Biochemist: The target is a hemerythrin-like domain-containing protein from Alphaproteobacteria, with this sequence: MELAHAQMLRLCALLEEVADSLPASIDRRKCMMIACELEPLVRGIHRFEEETLLPAYERVLEQRGRGRGSVERLRAEHIEDECFAGELTEALLVLGRDGSVDNPEALGFMLRGFFEAQRRHVAFEREHVLPEIGCVEA

The starting minibinder is: RRKELPYKGWARRLARQAADAFGLEDVVAEAFRAMRAEVLRVEMDDDGNLTIRYRDRRTGEEREFRFNLRELARRLAQ

Predicted starting complex, target first:
């Protein structure tokens, strides 16, 4: 999980550079590189969270009387986030191929929305989820 | 002037954030929070207003949710 978090934070920094470059000065190769890496990384993280991380965390929360019903919500959010990641991938492919997009302001909001959310998610897992799973096992 | 955007997944996520950031508890906010909203069309105008037309899967009703992206961004930055 720590390697995947580091990879996601690296992509977030690259996405921020793209967002800062809009509407001009686009690094087209960077856009293409991100577009190739984004969806596989997101999906891989989601599968690990669904199959391993969340079940372990839910057991901890149940022992402490806090966790109920969050798994279904998380899976639904993962479906939405994968759809969003796909839309961002397509926009980045257009940007990488053409050097421009129809609505750079919307793309800017999309890019910032995505990387800010991922940074918060990584921080939450590092600060709360992973330590609590480790505490229970002992 | 409104222009259509193809980003339905982004818009759906953004609508939930907007409902929370603006403290909305009406039927629109409920539909997006409960993930019952099927996004049909997304438009953005030159002032940064996003208009989302959606169908509530529970009732079949079509409604619009409209909010300003720049205002949302300011609220999320706090």
């Amino acid at each position: 999980m720590e390697l995947a978090h580091a990879q996601m934070l690296r992509l977030c920094a690259l996405l921020e550079e793209v967002a800062d470059s809009l509407p001009a000065s686009i690094d087209r190769r960077k856009c293409m590189m991100i577009a190739c890496e984004l969806e596989p990384l997101v999906r891989g993280i989601h599968r690990f969270e669904e199959e391993t991380l969340l079940p372990a965390y839910e057991r901890v929360l149940e022992q402490r009387g806090r966790g109920r019903g969050s798994v279904e919500r998380l899976r639904a959010e993962h479906i939405e986030d994968e759809c969003f990641a796909g839309e961002l991938t397509e926009a980045l492919l257009v940007l990488g191929r053409d050097g421009s997009v129809d609505n750079p302001e919307a793309l800017g909001f999309m890019l910032r929305g995505f990387f800010e959310a991922q940074r918060r998610h990584v921080a939450f897992e590092r600060e709360h989820v992973l330590p609590e799973i480790g505490c229970v096992e002992a | 002037r409104r222009k259509e955007l193809p980003y339905k997944g982004w818009a759906r996520r953004l609508a939930r954030q907007a409902a929370d950031a603006f403290g909305l508890e009406d039927v629109v906010a409920e539909a997006f929070r409960a993930m019952r909203a099927e996004v049909l069309r997304v438009e953005m105008d030159d002032d940064g207003n996003l208009t989302i037309r959606y169908r509530d899967r529970r009732t079949g009703e079509e409604r619009e949710f409209r909010f300003n992206l720049r205002e949302l961004a300011r609220r999320l930055a706090q």

Structural biologist: All structures and binding effects here are computed rather than measured, and could be mistaken.

Biochemist: The binder's Tyr7, in a loop, rests against the target's Glu87, Ala91 and Met110. Does Tyr7Val make the predicted binding less effective?

Structural biologist: Yes, far less. The variant has no reliable bound position, so its contacts are unknown. Valine is probably too short to cover the surface the ring spans.

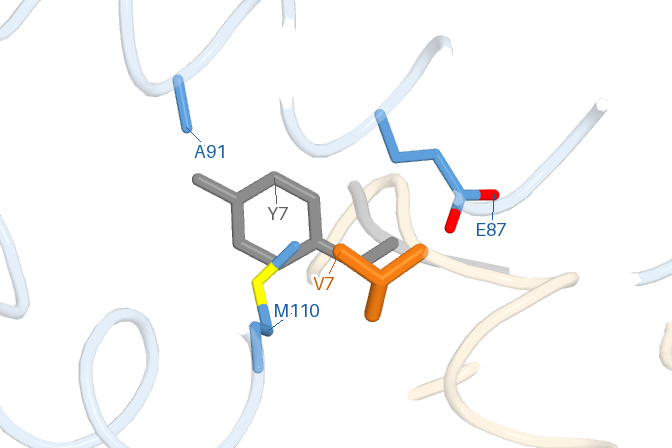
Tyr7Val beside target Glu87, Ala91 and Met110, with the old side chain gray, the new one orange and target residues blue. Each close-up shows one of several predicted models, with close polar atoms joined by dashes; the discussion ignores those that don't recur across predictions.

Biochemist: In the binder's first helix, Arg13 forms a salt bridge with target Asp81 and lies against Phe84. How is predicted binding affected by Arg13Tyr?

Structural biologist: Very negatively. Tyrosine loses the bridge, though it touches target Phe84 and Ala117 and hydrogen-bonds to Arg120. Those contacts don't explain the drop; perhaps the rigid ring fits awkwardly.

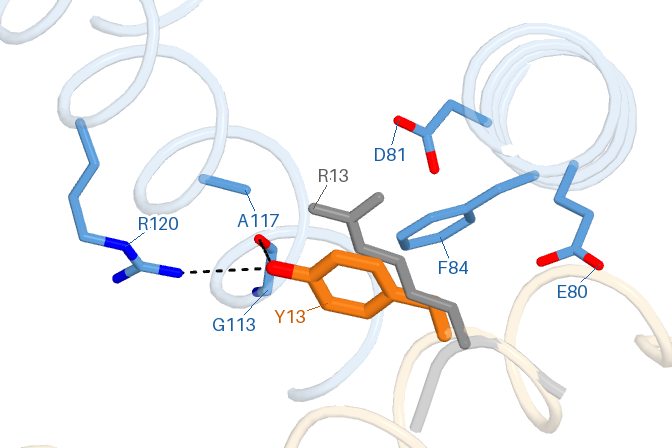
Arg13Tyr with target Asp81, Phe84, Ala117 and Arg120.

Biochemist: Arg33, in the binder's second helix, hydrogen-bonds through its backbone to target Arg73. Tell me what Arg33Tyr does to predicted affinity.

Structural biologist: Leaves it about unchanged, so we keep the starting design as the baseline. The bond persists, presumably because it needs no particular side chain. Binder Trp10 also picks up target Ala106, and binder Arg70 target Phe109, without evident benefit.

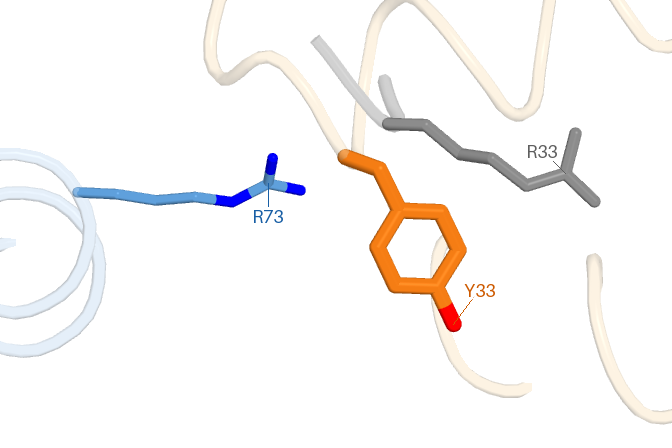
Arg33Tyr with target Arg73.

Biochemist: The binder's Arg16, in the first helix, pairs with target Glu80. Does Arg16Ala leave the binder less effective in the model?

Structural biologist: Yes, much less. Alanine makes no lasting contact. Binder Arg13 now bridges to Glu80 and binder Met35 reaches target Ile79, while binder Arg12 stops nestling against Glu80. That rearrangement apparently cannot replace a well-placed positive charge at 16.

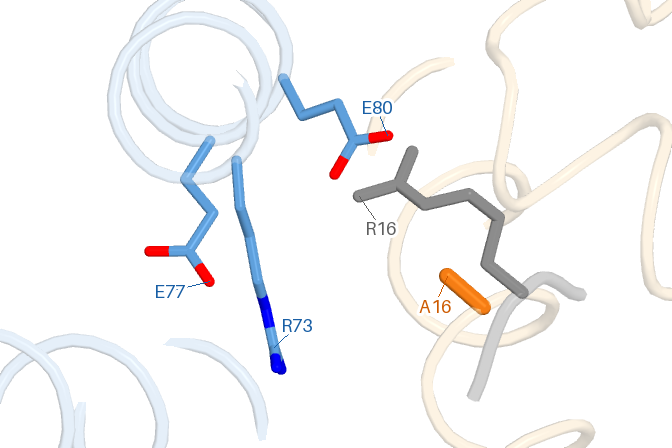
Arg16Ala with target Arg73, Glu77 and Glu80.

Biochemist: Met35, in a binder loop, lies across target Ala76, Glu77 and Glu80. How does Met35Arg affect computed binding?

Structural biologist: Positively, and this becomes the baseline. Arginine leans on Glu80 and forms a salt bridge with it, although binder Arg12 loses its close packing there. A long, positive side chain likely suits this acidic patch better than neutral methionine.

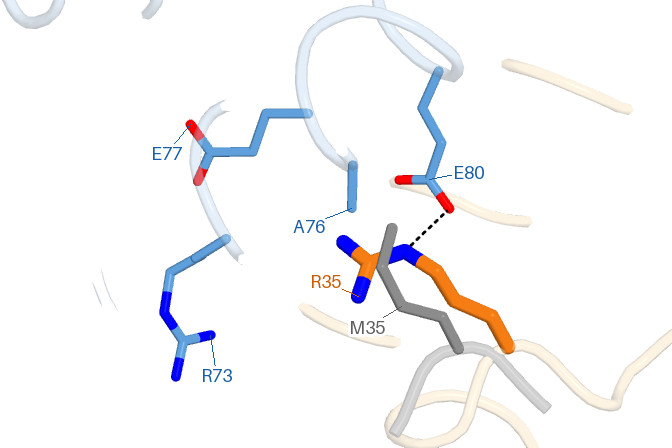
Met35Arg with target Ala76, Glu77 and Glu80.

Biochemist: With the binder's Arg35 now paired to target Glu80, what does Arg35Gln do to expected affinity?

Structural biologist: Lowers it, so arginine stays. Glutamine touches only target Ala76. Shorter and uncharged, it cannot make the salt bridge, which suggests polarity alone is insufficient.

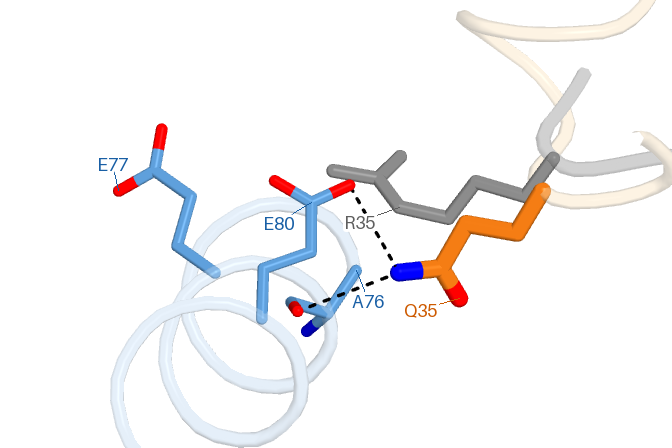
Arg35Gln with target Ala76, Glu77 and Glu80.

Biochemist: Leu69, in the binder's third helix, sits against target Phe109. Is the binder predicted to be less effective with Leu69Ile?

Structural biologist: Yes, less effective. Isoleucine still meets Phe109, so the contacts offer no explanation. Its branch near the backbone may suit the helix, or the fit against the ring, less well.

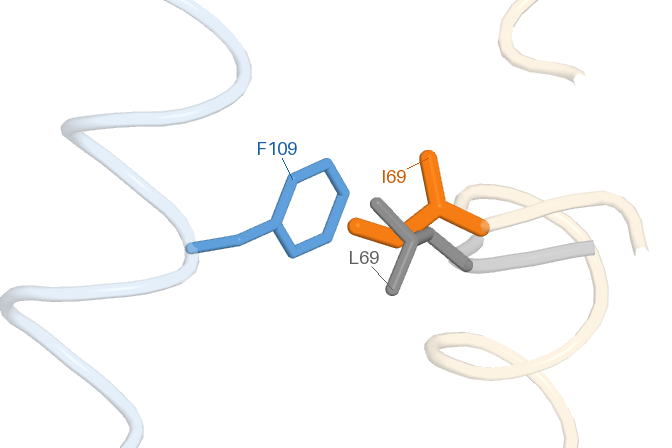
Leu69Ile with target Phe109.

Biochemist: The binder's Gly9, early in the first helix, makes a backbone hydrogen bond to target Glu87. How does predicted binding respond to Gly9Ala?

Structural biologist: Positively, so the baseline now carries Gly9Ala+Met35Arg. The bond remains, and the added methyl group settles against target Cys83 and Phe84. It probably fills a small hydrophobic gap, and alanine also tends to steady a helix.

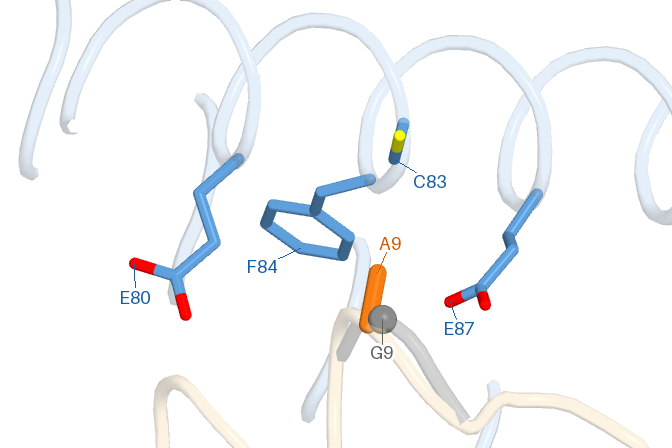
Gly9Ala with target Cys83, Phe84 and Glu87.

Biochemist: Leu5, in the binder's opening loop, touches target Asn103. Tell me what Leu5Met does to modelled affinity.

Structural biologist: Lowers it sharply. Methionine keeps Asn103 and adds target Ala106, which binder Met44 also contacts, while binder Ala73 comes away from target Phe109. The longer chain may shift how the binder sits, but the contacts hardly account for so large a drop.

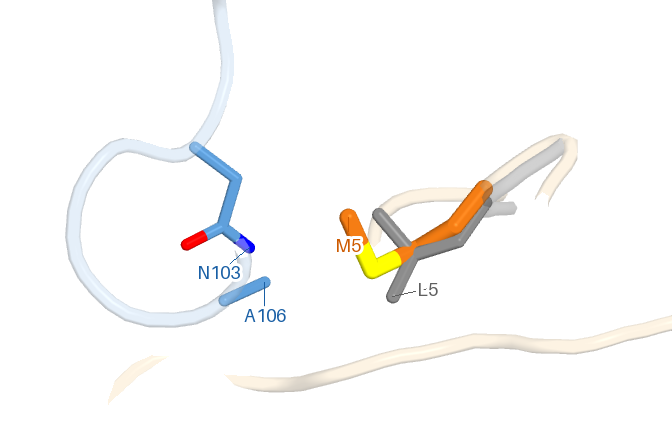
Leu5Met with target Asn103 and Ala106.

Biochemist: At the start of the binder's first helix, Lys8 hydrogen-bonds to target Glu87 through its backbone. Does Lys8Phe make predicted binding less effective?

Structural biologist: Yes, far less, and the model finds no convincing way to dock it. Phenylalanine could in principle make the same backbone bond, so I suspect its bulk, or the loss of positive charge near Glu87.

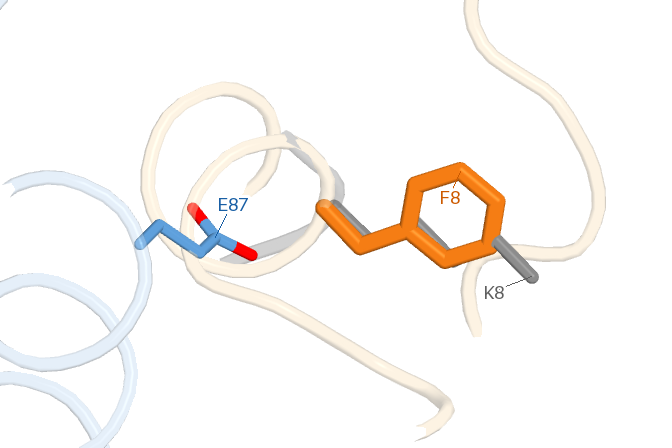
Lys8Phe overlaid on the baseline complex, with target Glu87.

Biochemist: The binder's Arg13 still contacts target Asp81 and Phe84. How is computed binding affected by Arg13Leu?

Structural biologist: It isn't, really, and the baseline stands. Leucine keeps Phe84 without the salt bridge, and binder Met44 gains target Ala106. The charge therefore looks dispensable, which points to shape as tyrosine's problem.

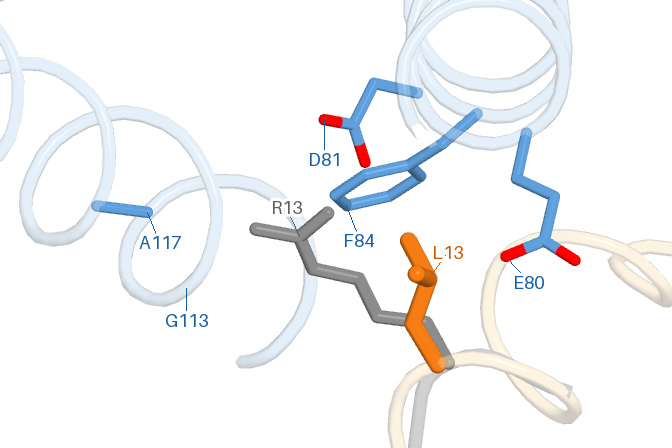
Arg13Leu with target Asp81 and Phe84.

Biochemist: In this baseline, binder Arg35 rests on target Ala76 and bridges to Glu80. What does Arg35Gly do to predicted affinity?

Structural biologist: Lowers it greatly, leaving no trustworthy bound arrangement. Glycine offers neither charge nor a side chain to pack, and may loosen the loop as well.

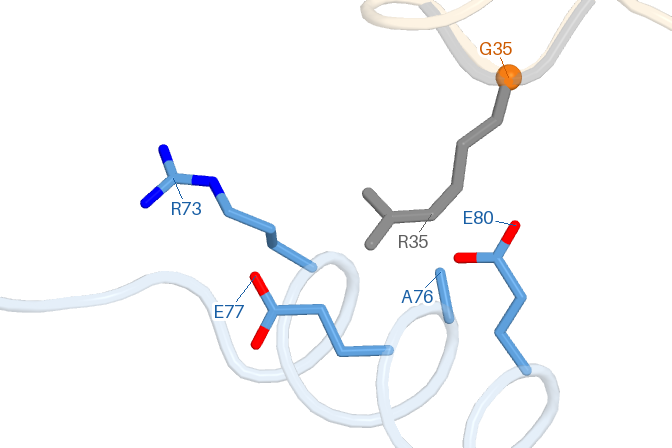
Arg35Gly overlaid on the baseline complex, with target Ala76, Glu77 and Glu80.

Biochemist: Arg12, in the binder's first helix, also has a salt bridge to target Glu80. Would Arg12Asn be expected to bind less effectively?

Structural biologist: No; about equally, and it isn't adopted. Asparagine has no persistent contact with the target. With binder Arg16 and Arg35 available to pair with Glu80, Arg12 may be redundant.

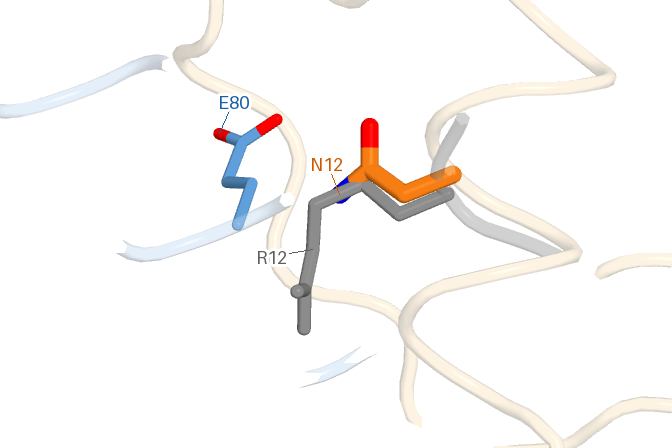
Arg12Asn with target Glu80.

Biochemist: Back to binder Leu69, against target Phe109. How does Leu69Phe affect predicted binding?

Structural biologist: Very negatively. The ring contacts target Glu105 and Phe109. Binder Trp10 and Leu14 gain Phe109, and binder Arg70 presses on Glu105. But binder Leu5, Trp10 and Met44 lose target Asn103, Ala106 and Glu105, respectively. The extra bulk seems to disturb the surrounding fit.

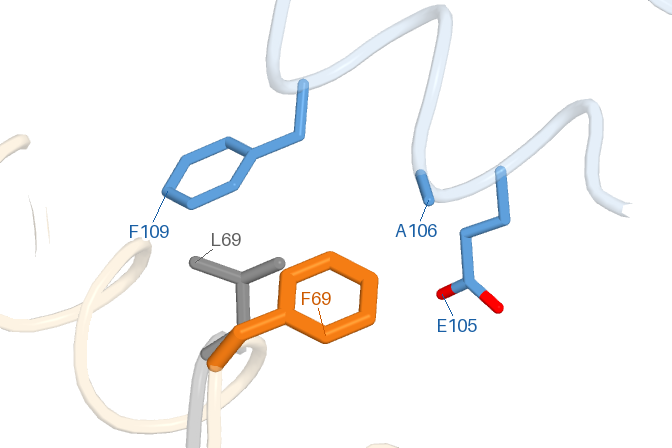
Leu69Phe with target Glu105, Ala106 and Phe109.

Biochemist: Take Arg13Tyr on the Gly9Ala+Met35Arg baseline, where the binder's arginine meets target Asp81 and Phe84. Tell me what it does to computed affinity.

Structural biologist: Lowers it steeply again. Tyrosine lies against target Phe84, Gly113 and Ala117, and hydrogen-bonds to Arg120 and the Gly113 backbone, while binder Leu5 loses target Asn103. Since leucine is tolerated, the ring may be gaining its contacts by nudging the binder out of place.

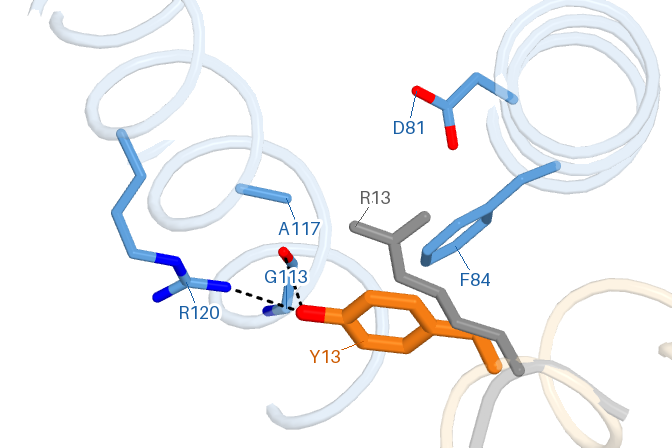
Arg13Tyr with target Asp81, Phe84, Gly113, Ala117 and Arg120.

Biochemist: The binder's Ala73, in the third helix, touches target Phe109. Does Ala73Pro render the binder less effective in the predictions?

Structural biologist: No, more effective, and it joins the baseline. Proline touches the same Phe109, so the contacts don't reveal why. Proline usually disrupts helices, but here its ring might fit the aromatic side chain more snugly or favor a useful bend.

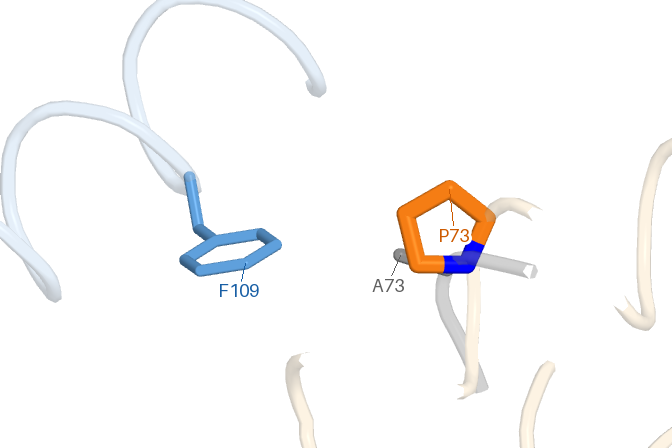
Ala73Pro with target Phe109.

Biochemist: Which design comes out best overall?

Structural biologist: The one with Gly9Ala+Met35Arg+Ala73Pro, which is predicted to bind far better than the start and has a confidently modelled interface. Its sequence is: RRKELPYKAWARRLARQAADAFGLEDVVAEAFRARRAEVLRVEMDDDGNLTIRYRDRRTGEEREFRFNLRELPRRLAQ

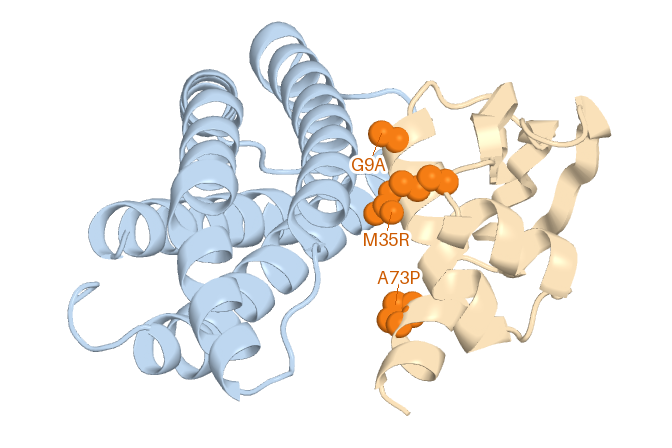
The whole final complex, with the target pale blue, the binder pale orange and the side chains that differ from the start as orange spheres.

Biochemist: So what does this target want from a binder?

Structural biologist: The predictions favor long, positive side chains around target Glu80, particularly binder Arg16 and Arg35, whereas Arg12 is replaceable. Target Glu87 accepts backbone hydrogen bonds from binder residues 8 to 10, with lysine preferred to phenylalanine at 8.

They also favor closely fitted nonpolar contacts: binder Tyr7 over target Ala91 and Met110, a small alanine at 9 against Cys83 and Phe84, and arginine or leucine at 13 on Phe84. Target Phe109 is best served by binder Leu69 and Pro73, and target Asn103 by binder Leu5. The binder's Trp10 on target Phe84, Ala106 and Met110, and its Met44 and Arg70 at target Glu105, are part of the interface, but no variant tests them.

The predictions argue against shortening binder residues 7, 16 or 35, against aromatic rings at 8, 13 or 69, and against even the conservative-looking Leu5Met and Leu69Ile. Several variants add contacts yet are predicted to bind much worse, so a new contact seems most useful when it preserves the fit around it.